Client: Which surface of the target does this nanobody cover?

Consultant: A face made of strands, neighbouring loops and a helix, on an HTH arsR-type domain-containing protein from unclassified Candidatus Riflebacteria. The structures and binding outcomes here are all computed, and none is measured.

Client: The target sequence is: MAEKKKKRPATDAAVSLKCEFCKKIGSYYTVDYHHDHVPPEEFEKFRVIYDEGFYFSIIRCRRCRTIYKRNRYVDNEICNESDEDVYLELSEEALADLLQFYKNKAKEFKSEIHRRLSGKISSLSRDEKAVINIFCKCKKDQLSIYGLMEKAKGPLKSALEAPLKSLIDKGVLKTFEIGTIIYYRIVDER

The starting nanobody is: QVQLQESGGGLVQAGGSLRLSCAASEHMFITMPLGWFRQAPGKEREFVAAINEPGTKTYYADSVKGRFTISRDNAKRTQYLQMSSLKPEDTAVYYCAARGWFGLSPSESDYDYWGQGTQVTVSS

Computed backbone of the complex, before any changes:
Amino acid sequence: MAEKKKKRPATDAAVSLKCEFCKKIGSYYTVDYHHDHVPPEEFEKFRVIYDEGFYFSIIRCRRCRTIYKRNRYVDNEICNESDEDVYLELSEEALADLLQFYKNKAKEFKSEIHRRLSGKISSLSRDEKAVINIFCKCKKDQLSIYGLMEKAKGPLKSALEAPLKSLIDKGVLKTFEIGTIIYYRIVDER
Amino acid sequence: QVQLQESGGGLVQAGGSLRLSCAASEHMFITMPLGWFRQAPGKEREFVAAINEPGTKTYYADSVKGRFTISRDNAKRTQYLQMSSLKPEDTAVYYCAARGWFGLSPSESDYDYWGQGTQVTVSS
């Protein structure tokens, strides 16, 4: 049984039509975990445009191209309400602003990290630079060993010990502990 | 960079009302939780109110609850603080703030972008 595929007109009239799923979701959608709600499965099929890890991503419907900012586990305790996931529809203009904002924030953070590394950056190995780049991409000046392992790519993922030790020896990183977990921090000399 | 500009401050008699506005030029403003803070002379800046991205959830400091209303108009990229039943102790510089993360927060350290402030003076 085959349905005839309709050709879309090449006019603006076909722009911005939502598929049936995105019509149901609307421009603002929540999933309330305290009432046994789960996210609709359809969201897992969306294209991931931007990913900040577990708590935050930007996704796009593959059918109608509707864009959502997905915020996970939004804490509503100050409103005396339960935690929820929030899906907020974005315009193309808002998406462009956000992507530029995150790009600029990464640049600003990278510049700050390079300031802290002043005089040492040229002596870093490829693996040491890759480790520093993880901090820049995360936009954090400290990460746990688990955060580093999660973001490390390829061979570095199983070989973090040597560059981490070398960066400590060079005075680029310090360690500290929270509980039993080791953290690595980029040294900030004033 | 998100740029925020407050307006609507001024002198008002106790018991009066005033509406503050805060506008941004960037479209991404609509994706940010927003807040209002205030600072009286010689005091630390304190939380006043917060509002989530779509404007469906709000939170207020106890000292202003029932008297102040935070709202936002995302089409105009503007948030508002409607202040009623004003008291001399409401006298302060009021700051608009935007959060680069999600969720409501009363902590000023959770806000990434700030306006320059607008003075509100309540005479007895």

Where do they meet?

Consultant: Numbering each chain sequentially, the binder's CDR1 sets Met28 against target Asp97, Leu98 and Phe101 on the helix. CDR2 reaches the strands, and CDR3 places Trp101 and Phe102 by target Tyr55. Edits are always made to the best binder so far, the parent sequence.

Client: What is your verdict on lysine in place of Asn52, aspartate in place of Thr56 and phenylalanine in place of Tyr59: help, hindrance or neither?

Consultant: A large predicted hindrance. In the parent's CDR2, Asn52 has no steady partner, Thr56 grazes target Tyr28, and Tyr59 rests on target Ile78. The variant cannot be placed reliably, so the cause is unclear.

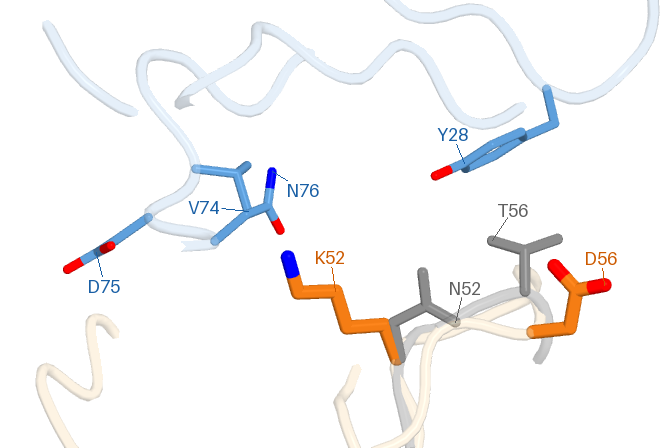
Lysine in place of Asn52 and aspartate in place of Thr56, overlaid on the parent's pose near target Tyr28 and Asp75, with old side chains gray, new ones orange and target residues blue. Each close-up shows one of several predicted models, with close polar atoms joined by dashes; the description keeps to bonds found in a majority of the models.

Client: How is the favourability of binding affected by lysine in place of Pro54, glycine in place of Phe102 and arginine in place of Leu104?

Consultant: It is predicted to go down. The old residues meet target Tyr28, the patch around target Phe56, and target Ile78, respectively. Giving up three nonpolar side chains may be costly, but no dependable pose shows it.

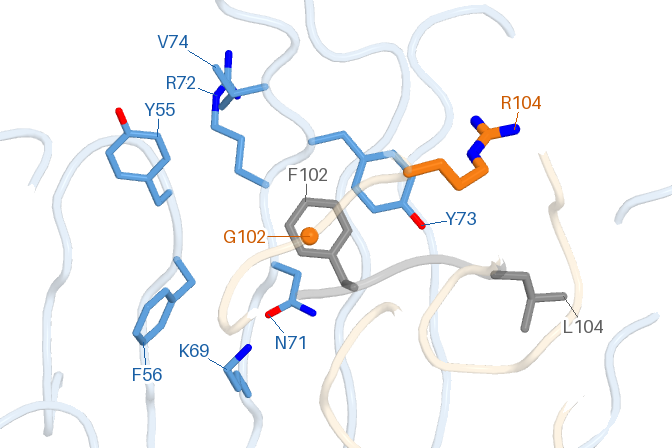
Glycine in place of Phe102 and arginine in place of Leu104, with target Tyr55, Phe56 and Val74.

Client: Does a design with glutamine in place of Glu53, isoleucine in place of Phe102 and glycine in place of Ser105 retain less affinity?

Consultant: Yes, far less is predicted. Glu53 lies against target Leu88, and Ser105 brushes target Ile78. The edits remove a charge and an aromatic ring and may loosen CDR3, though the new contacts are uncertain.

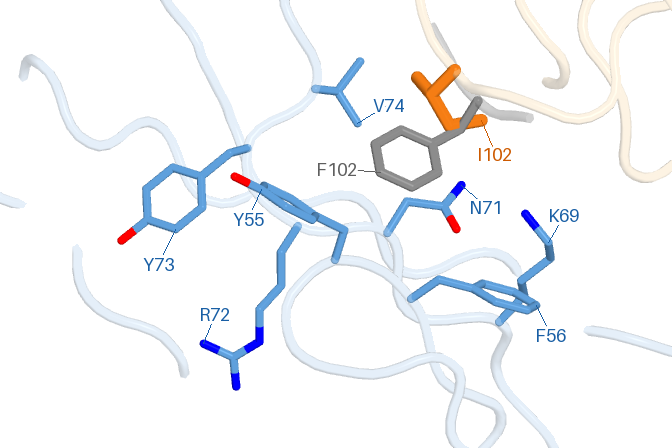
Isoleucine in place of Phe102, overlaid on the parent's pose near target Tyr55, Phe56 and Asn71.

Client: Do tyrosine in place of Asn52, isoleucine in place of Gly103 and tryptophan in place of Tyr113 leave binding intact?

Consultant: No, they impair predicted binding. Gly103 skims target Val74, and Tyr113 leans on target Phe101. All three edits add bulk, but without a trustworthy pose, crowding is only a guess.

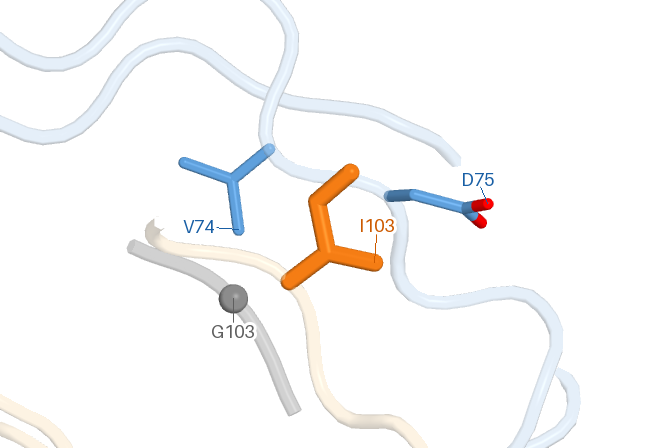
Isoleucine in place of Gly103, overlaid on the parent's pose near target Val74 and Asp75.

Client: Do histidine in place of Glu26, phenylalanine in place of Thr56 and tyrosine in place of Ser105 help or hinder?

Consultant: They are predicted to hinder. Rings replace residues that only graze target Asp97, Tyr28 and Ile78, respectively. No convincing pose emerges to explain the loss.

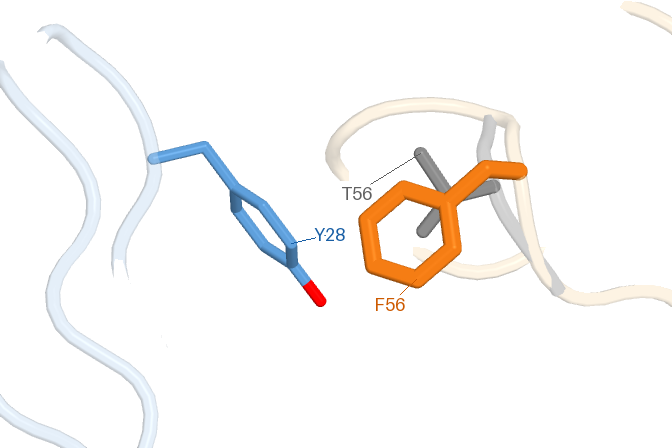
Phenylalanine in place of Thr56, overlaid on the parent's pose near target Tyr28.

Client: What happens to favourability with glutamate in place of Met28, tyrosine in place of Phe102 and tryptophan in place of Tyr113?

Consultant: Computed favourability falls. A charge may suit Met28's spot by target Leu98 and Phe101 poorly, but two aromatic contacts change too, and the new arrangement is unresolved.

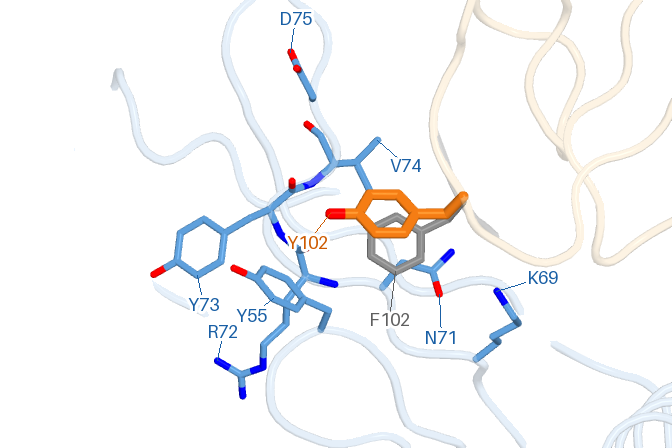
Tyrosine in place of Phe102, overlaid on the parent's pose near target Tyr55, Asn71 and Val74.

Client: Is less affinity retained with serine in place of Trp101, glycine in place of Phe102 and threonine in place of Ser107?

Consultant: No, it is predicted to hold more, and this becomes the parent sequence. The binder shifts, with Ser101 still against target Tyr55 and Thr107 brushing target Glu77. Gly102 trades ring packing for a backbone-to-backbone hydrogen bond with target Arg72. Smaller residues may let CDR3 approach the strand, although the same glycine appears in an earlier losing design, so context seems to matter.

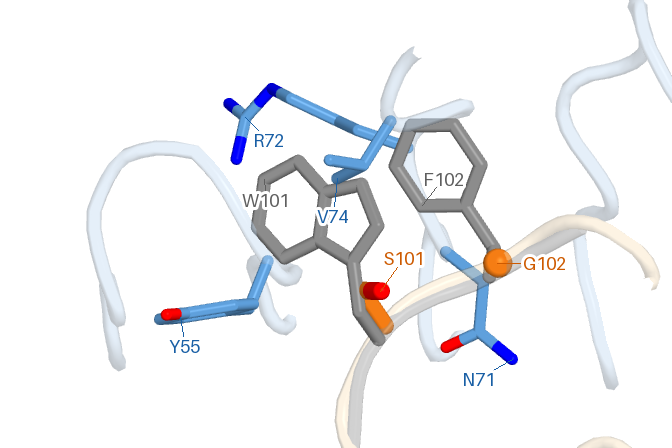
Glycine in place of Phe102 and serine in place of Trp101 near target Tyr55 and Arg72, with the old binder overlaid on the new pose.

Client: Does binding survive alanine in place of Pro33 and valine in place of Gly100?

Consultant: Yes, predicted binding improves, and both edits carry forward. Ala33 loses proline's faint contact with target Asn71. Where Gly100 only skims target Tyr55 and Phe56, Val100 nestles against target Phe101 and Tyr102, and its backbone bonds to target Lys69. It plausibly fills a hydrophobic hollow, though neither edit is isolated and the pose shifts.

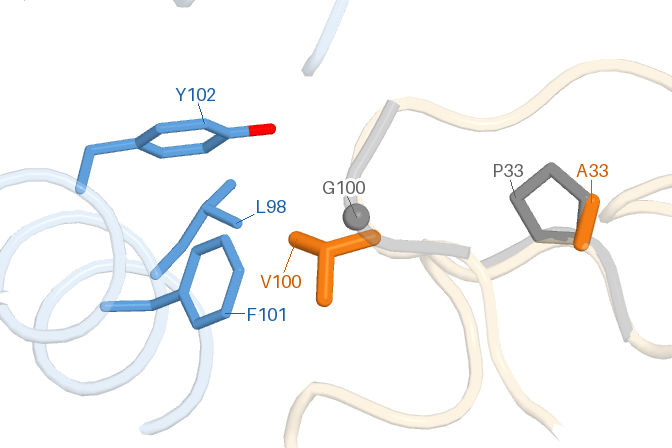
Valine in place of Gly100 and alanine in place of Pro33, with target Leu98, Phe101 and Tyr102 and the old binder overlaid on the new pose.

Client: Your verdict on isoleucine in place of Gly103, leucine in place of Ser105 and isoleucine in place of Tyr113?

Consultant: A predicted hindrance. Ile113 keeps the contact with target Phe101, but Ile103 only grazes target Val74 and Leu105 finds no steady partner. The binder moves, and its Leu104 leaves target Cys79 and Glu81, so the added bulk seems to buy little.

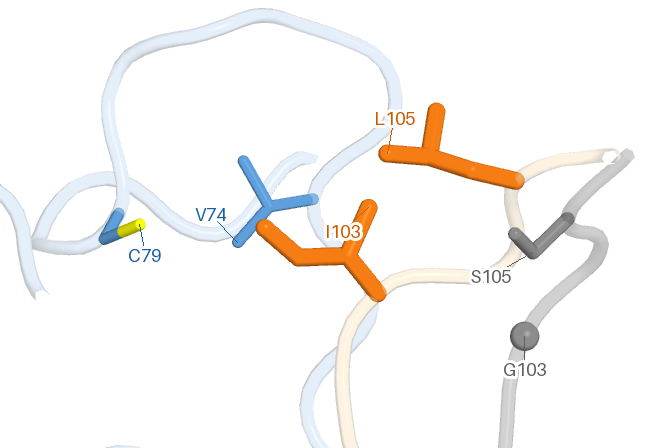
Isoleucine in place of Gly103 and leucine in place of Ser105, with target Val74 and Cys79 and the old binder overlaid on the new pose.

Client: How does favourability respond to isoleucine in place of Gly103 with arginine in place of Leu104?

Consultant: It drops in the prediction. Ile103 meets target Phe56 and Tyr73. Arg104 forms a salt bridge with target Asp75, replacing leucine's packing and its backbone bond to target Asn76. With gains elsewhere too, the contacts do not explain the drop.

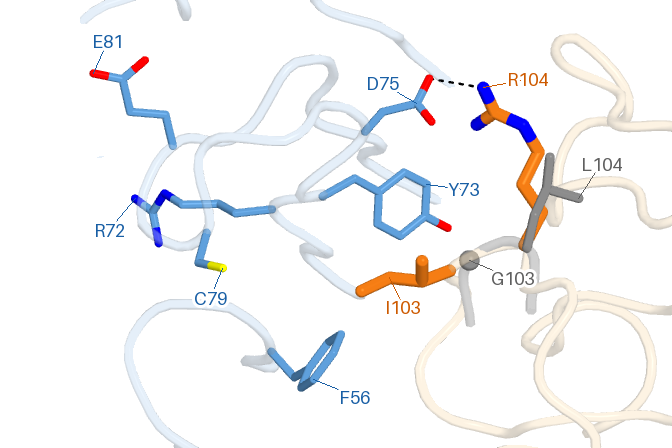
Arginine in place of Leu104 and isoleucine in place of Gly103, with target Phe56, Tyr73 and Asp75.

Client: Do those two edits plus leucine in place of Ser105 retain less affinity than the parent sequence?

Consultant: Yes, less is expected. In a shifted pose, Ile103 meets target Tyr55 and Arg104 pairs with target Asp75 and Asp83, while Leu105 lacks a partner. Lost packing on target Ile78 and Cys79 may outweigh those salt bridges.

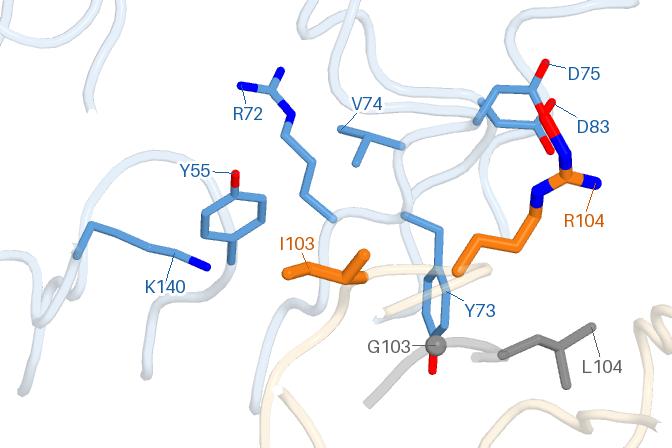
Arginine in place of Leu104 and isoleucine in place of Gly103, with target Tyr55, Asp75 and Asp83.

Client: Do tyrosine in place of Glu53 and aspartate in place of Leu104 leave binding intact?

Consultant: No, modelled binding suffers greatly. Glu53 hydrogen-bonds to target Asn71 and Tyr73, which a bulky ring may not manage, and aspartate could be repelled by target Glu81. Both are inferences, since the variant has no reliable placement.

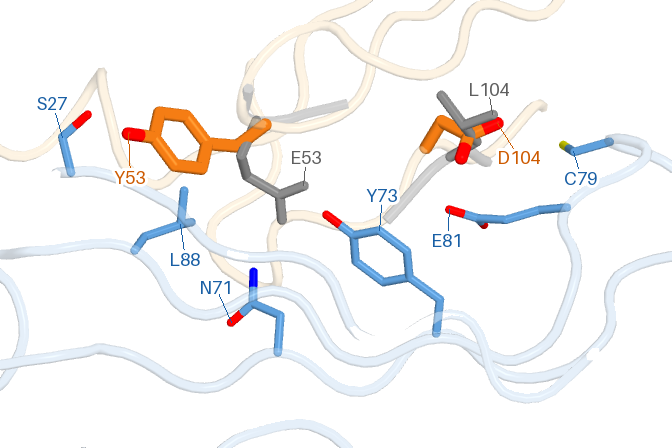
Tyrosine in place of Glu53 and aspartate in place of Leu104, overlaid on the parent's pose near target Asn71, Tyr73 and Glu81.

Client: Help, hindrance or neither: glycine in place of Val100, tryptophan in place of Ser101 and phenylalanine in place of Gly102?

Consultant: A large hindrance, as computed. These restore the starting residues. Trp101 reaches target Tyr102, Lys105 and Lys139, and Phe102 regains target Tyr55 and Phe56, but valine's packing disappears and binder Leu104 loses its own. The rings may hold the loop in a less suitable position.

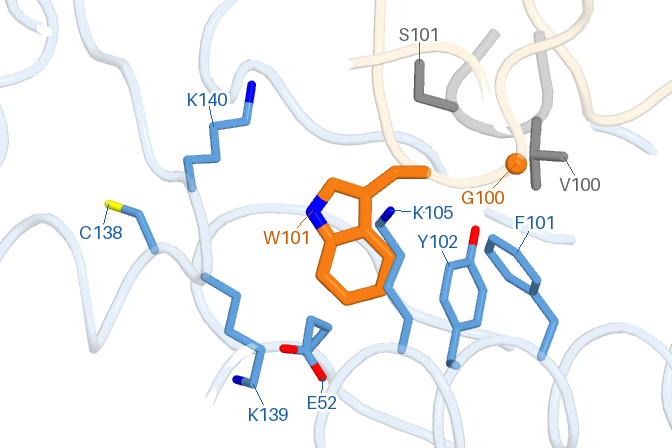
Tryptophan in place of Ser101 and glycine in place of Val100, with target Phe101, Tyr102 and Lys105.

Client: How is favourability affected by arginine in place of Leu104, leucine in place of Ser105 and isoleucine in place of Tyr113?

Consultant: It is predicted to go up, giving a new parent sequence. The pose shifts, and Arg104 hydrogen-bonds with target Asp75 and Glu77. Leu105 covers target Tyr73, whereas serine only brushes target Cys79, and Ile113 stays on target Phe101. Each edit also appears in losing designs containing Ile103. Here Gly103 remains and bonds to the backbone of target Arg72 and Val74, suggesting that it lets its neighbours fit.

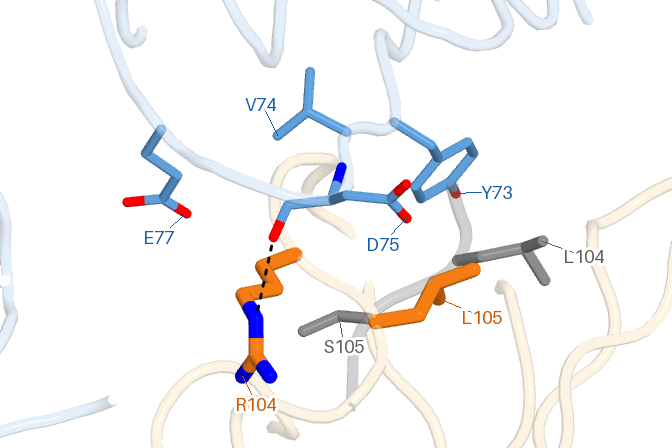
Arginine in place of Leu104 and leucine in place of Ser105, with target Tyr73, Asp75 and Glu77 and the old binder overlaid on the new pose.

Client: Is less affinity retained with methionine in place of Gly103 and glutamate in place of Asp112?

Consultant: Yes, less is predicted. Glu112 keeps the salt bridge to target Lys105. Met103 touches target Tyr55 and Glu77 but loses glycine's two backbone bonds as the binder shifts, which may be the greater cost.

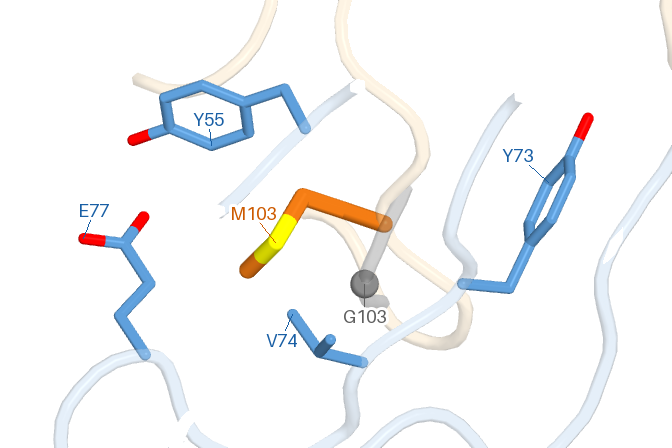
Methionine in place of Gly103 near target Tyr55 and Glu77, with the old binder overlaid on the new pose.

Client: Does binding stay intact with arginine in place of both Asn52 and Tyr59, and leucine in place of Val100?

Consultant: No, it weakens in the model. Both old CDR2 residues hydrogen-bond to target Glu84. Arg52 now pairs with target Asp83 and Glu84, and Arg59 with target Asp75. However, binder Glu53 loses its salt bridge to target Lys69, and Leu100 lacks valine's contact with target Phe56. Either loss could contribute.

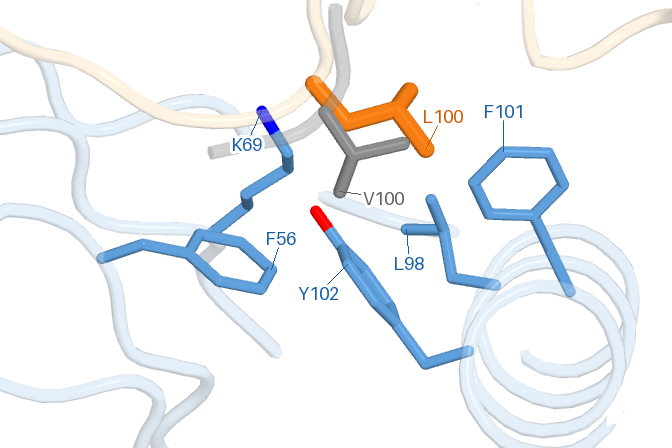
Leucine in place of Val100, with target Phe56, Leu98, Phe101 and Tyr102.

Client: And your verdict on glycine in place of Ser101, proline in place of Arg104 and isoleucine in place of Leu105?

Consultant: Neither help nor hindrance is predicted, so the parent sequence stays. Gly101 loses serine's backbone bond to target Asn71, and Pro104 swaps arginine's hydrogen bonds for packing against target Val74 and Glu77. Ile105 still covers target Tyr73 and adds a backbone bond to target Val74, perhaps compensating.

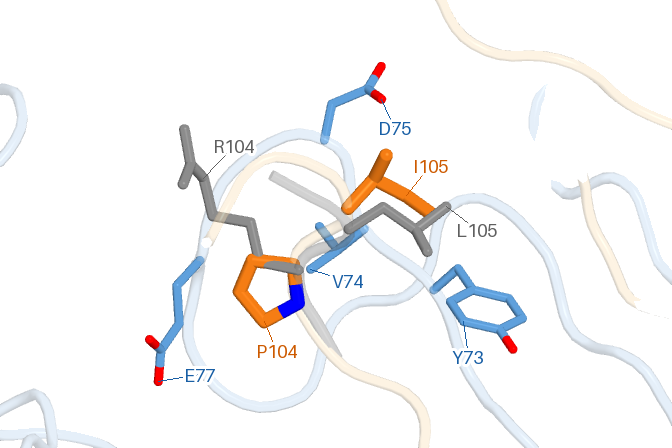
Proline in place of Arg104 and isoleucine in place of Leu105, with target Tyr73, Val74 and Glu77.

Client: Which way does favourability move with glutamate in place of Thr31, methionine in place of Ala33 and aspartate in place of Leu105?

Consultant: Down, by prediction. Glu31 keeps threonine's contacts and Met33 settles on target Tyr73, but Asp105 abandons that ring, and binder Ser101 loses its bond to target Asn71. A carboxylate is probably a poor cover for an aromatic surface.

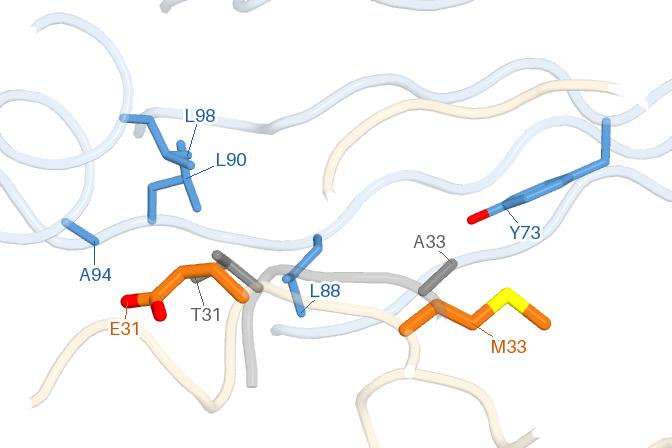
Glutamate in place of Thr31 and methionine in place of Ala33, with target Tyr73, Leu88 and Leu90.

Client: Which design comes out best overall?

Consultant: The one carrying Ala33, Val100, Ser101, Gly102, Arg104, Leu105, Thr107 and Ile113. Its predicted binding is far better than the starting nanobody's, with moderate confidence in the interface. Its sequence is: QVQLQESGGGLVQAGGSLRLSCAASEHMFITMALGWFRQAPGKEREFVAAINEPGTKTYYADSVKGRFTISRDNAKRTQYLQMSSLKPEDTAVYYCAARVSGGRLPTESDYDIWGQGTQVTVSS

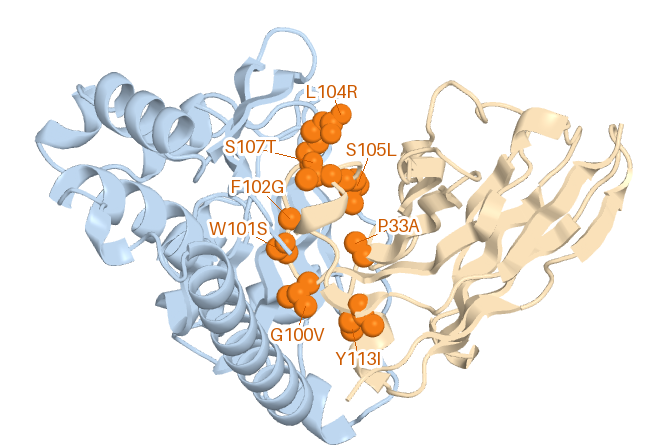
The final complex, with the target pale blue, the binder pale orange and side chains that differ from the start as orange spheres.

Client: So what does this target want from a binder?

Consultant: The predictions favour a CDR3 whose backbone bonds along the target from Lys69 to Val74, with small residues at binder positions 101 and 102 and glycine at 103. On either side, they favour valine at 100 against target Phe56, Leu98, Phe101 and Tyr102, and leucine or isoleucine at 105 on target Tyr73. Binder position 104 accommodates arginine or proline in suitable company.

Elsewhere, they favour keeping the binder's hydrophobic Met28 and Ile113 on target Phe101, its acidic Glu53 and Asp112 opposite target Lys69 and Lys105, and neutral hydrogen-bonding residues at 52 and 59 by target Glu84. The edits come in groups, so these individual preferences are inferred. The predictions weigh against bulk at binder positions 101 to 103, aspartate at 104 or 105, and extra salt bridges gained at the expense of existing contacts.